Researcher: The target is a BACON domain-containing protein from Chitinophaga, possibly just one domain of it: MKLLRNYSLLALLFSLVFIGCSKDDDPKPSSSSHKVYFKAIASTGSEISVAVYGYDSKTTTASSLTGTTWTSPEIDVPAGTNAALAVVSATGANASSTLKLQVYVDGEMKDEGTSSGQVLSASVSYEF

The starting binder is a nanobody, numbered sequentially along its chain: QVQLQESGGGLVQPGGSLRLSCAASGRTFSIYGMGWFRQAPGKGREFVASISADGDETDYTDSVKGRFTISRDNAKNTMYLQMNNLKPEDTATYYCARNLMYSVNREDAFYKHWGQGTQVTVSS

Predicted complex (target, then binder):
Amino acid sequence: MKLLRNYSLLALLFSLVFIGCSKDDDPKPSSSSHKVYFKAIASTGSEISVAVYGYDSKTTTASSLTGTTWTSPEIDVPAGTNAALAVVSATGANASSTLKLQVYVDGEMKDEGTSSGQVLSASVSYEF
Amino acid sequence: QVQLQESGGGLVQPGGSLRLSCAASGRTFSIYGMGWFRQAPGKGREFVASISADGDETDYTDSVKGRFTISRDNAKNTMYLQMNNLKPEDTATYYCARNLMYSVNREDAFYKHWGQGTQVTVSS
């Protein structure tokens, strides 16, 4: 089993690494922890299908998505993290279809990626 | 913001070699994968090669496999593309790009930051 590529329901190992991350308890952290989520909005008639989201090398894939909107779970990003990031794929109804993907850090929208057309793929990142 | 600057392009005869460099600004080079893309006149931009953040994994489009080698030096914030046995079909503007992700990836949607490009021309 590959921990870095996490293809299994051993999300508990991923969760334990997340829960057991004690770097934010270091007396001299370089930054504070943050709460992060992502939001995707596709134009009418489009369908969101897949999202990849997370921070640094630690990402989660949400597949079999449907509809024109998607919001990630809120994730706790530990102190010392370099970046939060996401990529979302969707199918547009036509050449004018759009997709927006936003990153929220501690309740505030920090950046937005966009895409247009029948093949939609948007990305977003934020460096702490 | 990260800035990416390509260098090393030029005019070369078929069968020749060039080495491209991509210098990256900023403090976070080593956490991102990197890629090379190219665009010939009248064509869309196409994937050439990618490398993971730690350099342990590489990927190449079929037409360059065995001829091109991607590498990186994280201490120097620099990525390279060694191009050997160059062919006229390799003529293009070459762009370096920084992946949002640690891993290799062929899809340009994963690359948010791009250089300005360096021209490679292969002709007699």

Modeller: However plausible they look, the structures and binding effects here are all computed rather than measured.

Researcher: The first variant combines I31L and E57L. The binder's I31, in CDR1, rests against target N82, while its E57, in CDR2, has no lasting contact. What happens?

Modeller: The pair is a predicted loss, so the starting design remains the parent. No reliable pose emerges, leaving no contacts to explain the result or single out either replacement.

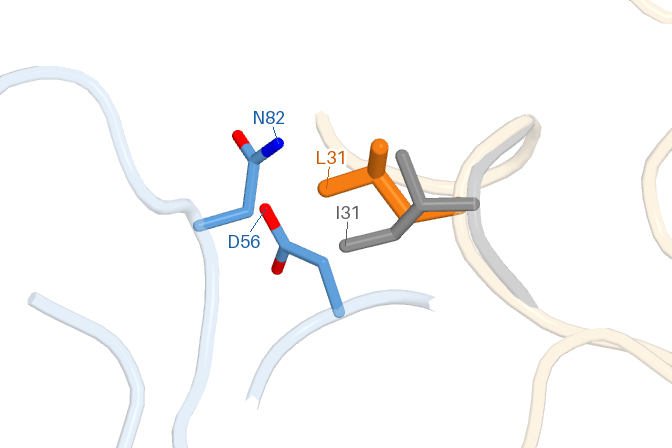
I31L is overlaid on the earlier pose near target D56 and N82, with the old side chain gray, the new one orange and target residues blue. Here and below, any dashes link polar atoms that lie close in one sampled model; a bond that most other predictions lack is treated as absent in the text.

Researcher: What about A109V? This CDR3 alanine only grazes target S121 and S123.

Modeller: That brings a large predicted gain and becomes the parent. V109 nestles against target V87, S121, A122 and S123, and makes a backbone hydrogen bond to S123. As the pose shifts, binder K112 bonds to the S123 backbone, while binder T28 loses its hydrogen bond to target E127. Valine's two extra methyl groups probably fill space along the target's strands that alanine leaves empty.

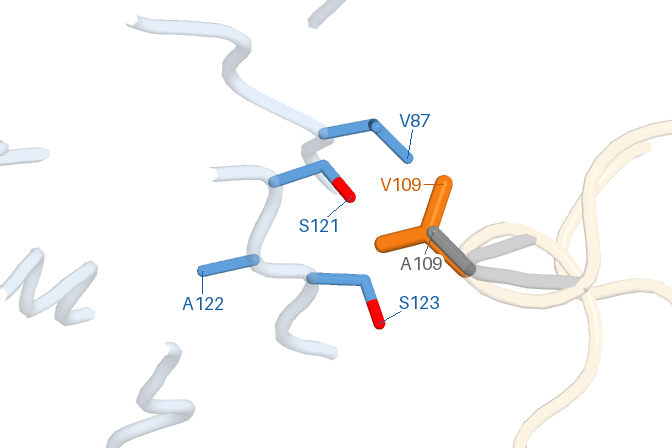
A109V is shown in the new pose with target V87, S121, A122 and S123.

Researcher: Next come T28V in CDR1 and F110H in CDR3. In the parent, T28 lies against target N82, and F110 against target V87.

Modeller: Together they are computed to be unfavorable. Both new residues keep those partners, but the binder moves: its V109 loses target V87, and its M101 trades target T59 for V87. Polar histidine may suit a hydrophobic neighbor less well than phenylalanine does, though T28V could also contribute.

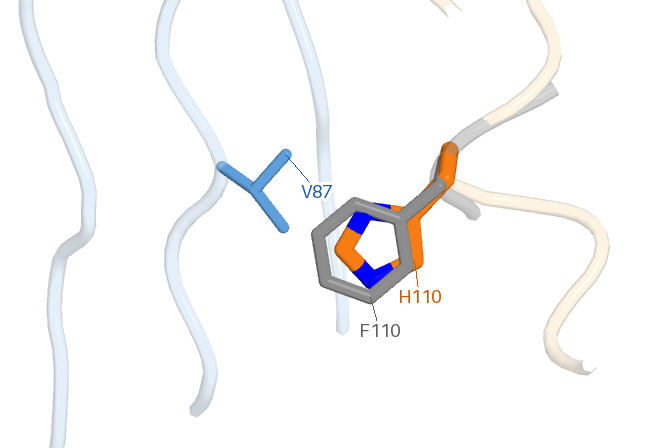
F110H is shown beside target V87.

Researcher: And Y32R with K112S? Y32, in CDR1, hydrogen bonds to target E127. K112, in CDR3, touches target S123 and bonds to its backbone.

Modeller: The predicted loss is large, and the variant has no dependable pose. Arginine near a glutamate may sound attractive, but an aromatic ring and lysine's long reach disappear at once, and either could matter.

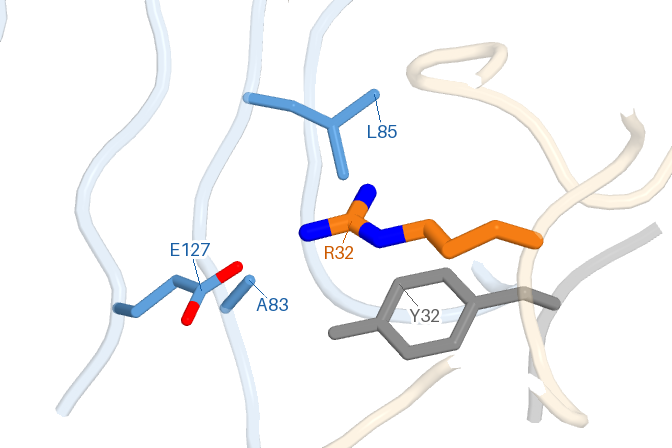
Y32R is shown with target A83, L85 and E127.

Researcher: Suppose we combine I31N, Y102P and N105R. I31 touches target N82. In CDR3, Y102 leans on target S57, and N105 has no regular partner.

Modeller: This set is computed to be unfavorable. N31 adds a hydrogen bond to N82, P102 still meets S57, and R105 finds no steady contact. In the shifted pose, binder K112 swaps its bond to the target's S123 backbone for a salt bridge with target D111. These contacts offer no clear reason for the loss.

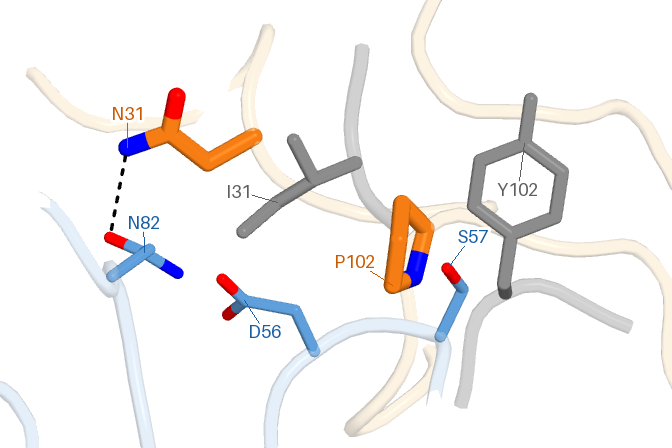
Y102P and I31N are shown with target D56, S57 and N82.

Researcher: How do I31T, Y102L and V109T fare? I31 and Y102 touch target N82 and S57, respectively. V109 contacts target V87 and S121 through S123, with a backbone hydrogen bond to S123.

Modeller: They give a large predicted loss, with no trustworthy pose. Threonine has valine's shape but puts a hydroxyl in place of a methyl, which may be costly beside V87. With two other replacements present, that is only a suspicion.

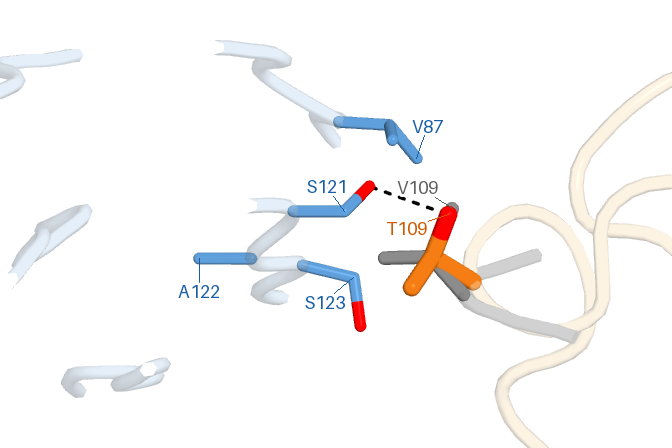
V109T is shown with target V87, S121, A122 and S123.

Researcher: Does S103T alone do anything? This CDR3 serine has no consistent contact with the target.

Modeller: Predicted binding is essentially unchanged, and the parent stays. T103 also lacks a partner. The pose shifts and binder R27 forms a salt bridge with target E127, but with no evident benefit.

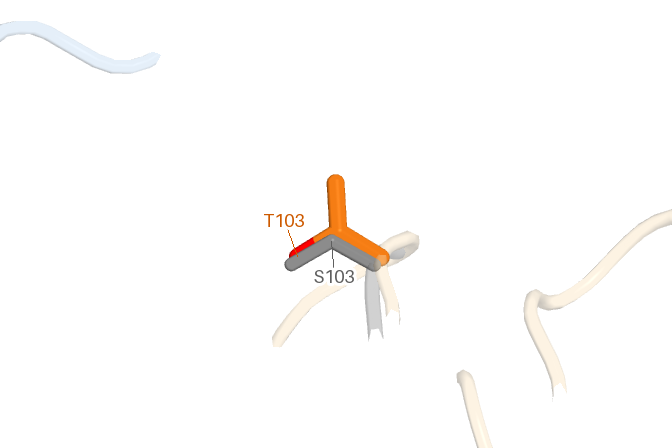
S103T is shown with no target residue near enough to draw.

Researcher: Now take I31N, M101G and F110W. I31 contacts target N82, the CDR3 residue M101 lies across target V52, T59 and L85, and F110 meets target V87.

Modeller: The combination is computed to be strongly favorable, and all three carry forward into the new parent. W110 spans target V52, L85 and V87, while G101 only brushes L85. N31 and binder Y32 both hydrogen bond to N82, although binder K112 loses its bond to the target's S123 backbone as the pose adjusts. Removing methionine plausibly makes room for tryptophan's broad ring on this hydrophobic patch, but no replacement can take sole credit.

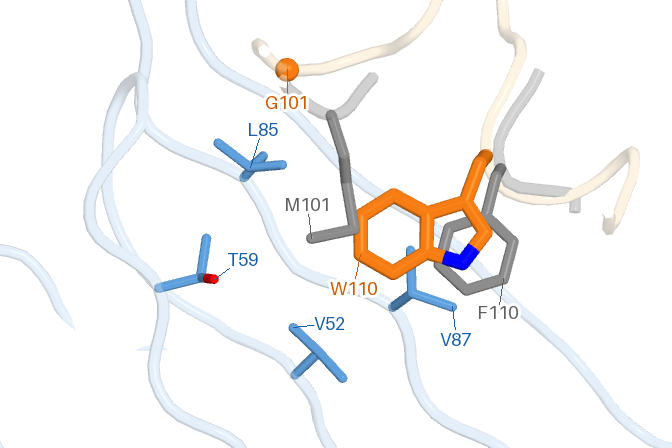
F110W and M101G are shown with target V52, T59, L85 and V87.

Researcher: What if that tryptophan, covering target V52, L85 and V87, is changed by W110I?

Modeller: A large predicted loss follows, and no convincing pose remains. This single replacement shows that the parent depends on W110. Being hydrophobic is apparently not enough: isoleucine is probably too small to cover the patch, especially with glycine at binder position 101.

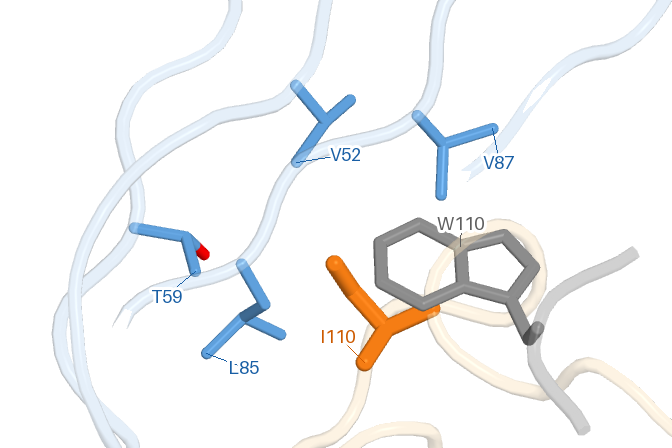
W110I is shown with target V52, T59, L85 and V87.

Researcher: Consider Y32F with N99G. Y32 hydrogen bonds to target N82 and E127, while N99, in CDR3, makes no persistent contact.

Modeller: The pair is computed to be about neutral, so neither is kept. F32 sits against target A83 and E127, G99 has no steady partner, and the shifted pose lets binder K112 hydrogen bond to target S125. The new contacts may offset the bonds lost with tyrosine's hydroxyl.

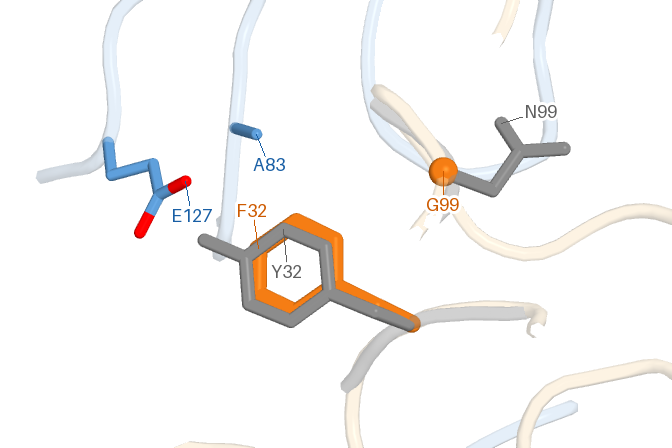
The Y32F and N99G variant is shown in its new pose with target A83 and E127.

Researcher: And S52N in the binder's CDR2, where the serine has no stable target contact?

Modeller: There is no appreciable predicted change, and the parent stands. Asparagine does not engage the target either, which likely explains the indifference.

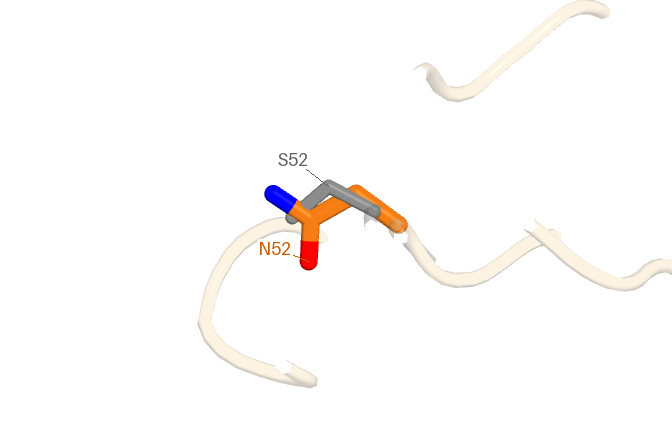
S52N is shown with no target residue within drawing range.

Researcher: D54N removes a negative charge from CDR2, at another residue without a regular partner. What does that do?

Modeller: Predicted binding stays about level, so the parent is retained. N54 gains no contact, and the charge here seems to matter little.

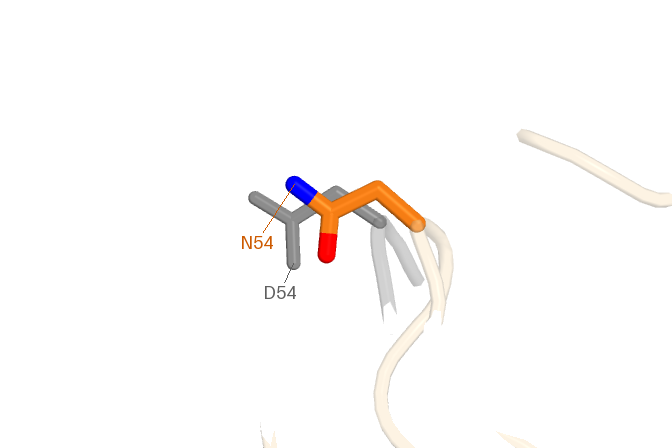
D54N is shown without any nearby target residue.

Researcher: What about pairing Y32F with Y102P? Y32 bonds to target N82 and E127, and Y102 rests on target S57.

Modeller: This is a predicted gain, and the variant becomes the parent. F32 lies against target A83 and E127, and P102 touches both D56 and S57 in a target loop. With the pose shifted, binder K112 hydrogen bonds to both the side chain and backbone of target S125. Proline may stiffen CDR3 in a useful shape. However, each replacement has appeared in another combination without a gain, so the benefit may depend on context.

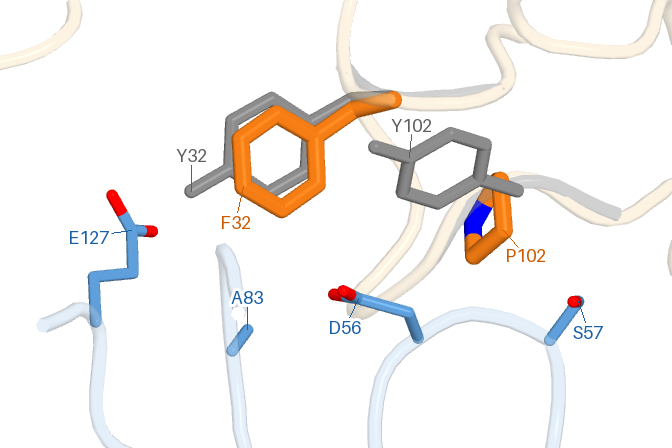
Y32F and Y102P are shown in the new pose with target D56, S57, A83 and E127.

Researcher: Next are L100V and R106Y, both in CDR3. L100 presses against target L85 and S125, while R106 has no lasting contact.

Modeller: They are computed to be strongly unfavorable. V100 keeps both neighbors and Y106 finds none, but the pose moves and binder K112 loses both hydrogen bonds to S125. The shorter valine may seat the loop differently, though this pair alone cannot separate the two effects.

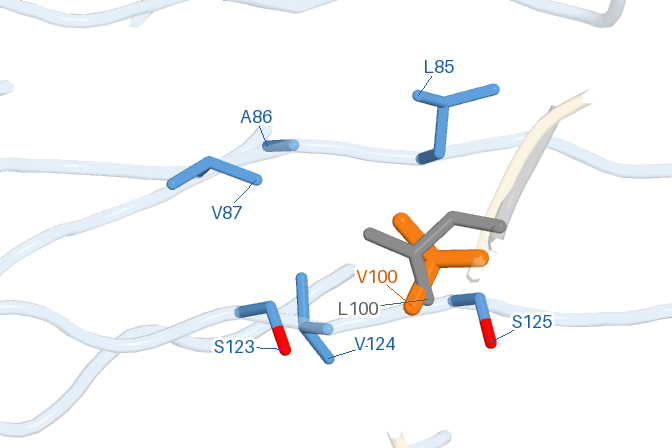
L100V is shown with target L85, A86, V87, S123, V124 and S125.

Researcher: How about the binder replacements D56G and S103V? Its D56, in CDR2, has no steady partner, and its S103 now hydrogen bonds to target N6.

Modeller: The predicted effect is negligible, leaving the parent in place. G56 stays without a partner, and V103 touches target S57 in a shifted pose. Giving up the N6 bond seems tolerable in this combination.

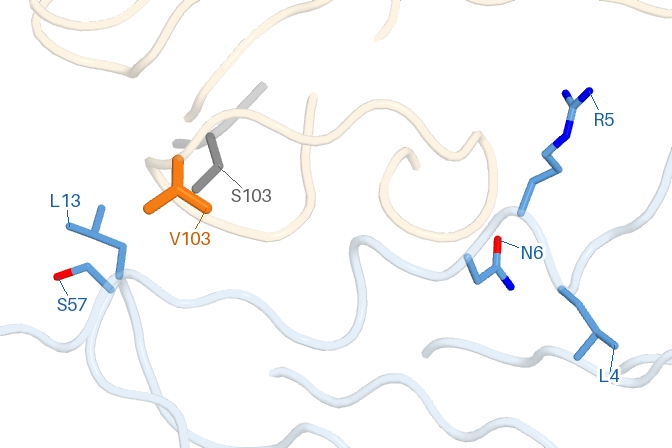
S103V is shown with target L4, R5, N6, L13 and S57.

Researcher: And R106Y by itself, replacing that arginine with no regular target contact?

Modeller: It is computed to be roughly neutral and is not adopted. The pose shifts, but Y106 has no steady partner either. That points to L100V as the likely source of the earlier large loss, although the two could interact.

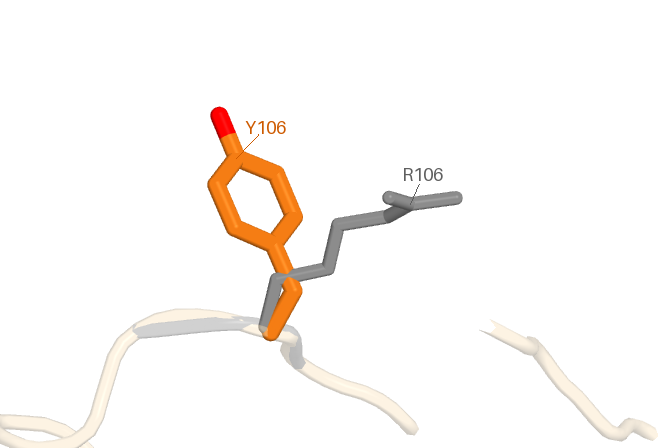
R106Y is shown in the new pose, with no target residue close enough to draw.

Researcher: Which design is best overall?

Modeller: The current parent, carrying I31N, Y32F, M101G, Y102P, A109V and F110W. It shows a large predicted gain over the start, with a confidently modelled interface: QVQLQESGGGLVQPGGSLRLSCAASGRTFSNFGMGWFRQAPGKGREFVASISADGDETDYTDSVKGRFTISRDNAKNTMYLQMNNLKPEDTATYYCARNLGPSVNREDVWYKHWGQGTQVTVSS

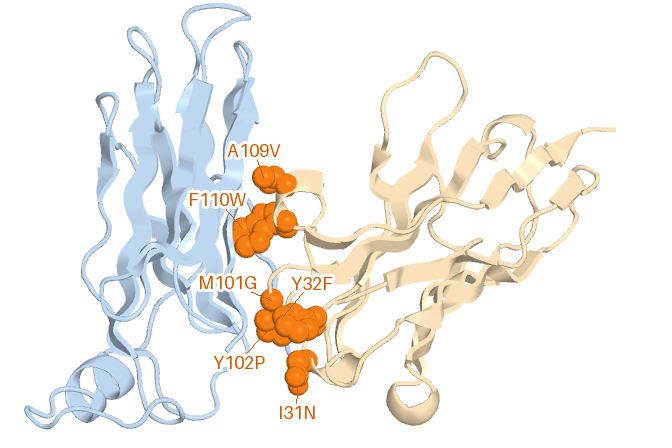
The final complex shows the target in pale blue, the binder in pale orange and the side chains that differ from the start as orange spheres.

Researcher: So what does this target want from a binder?

Modeller: The predictions favor a CDR3 that covers the target's strands with well-fitted hydrophobic side chains. That means tryptophan at 110 over target V52, L85 and V87, accompanied by glycine at 101; valine at 109 against target V87 and S121 through S123; and leucine at 100 against target L85 and S125.

Polar contacts complete the modelled interface: binder R98 pairs with target E127, K112 with target D111 and S125, and N31 with target N82. Binder F32 sets a ring against target A83 and E127, and P102 meets target D56 and S57, though these two are supported only as a pair.

The predictions argue against shrinking the side chains at 109, 110 and probably 100. Less certainly, they disfavor polar residues at 109 or 110, and giving up the ring at 32 together with K112. The replacements tried alone at binder positions 52, 54, 103 and 106, none of which makes a steady contact, offer little predicted benefit.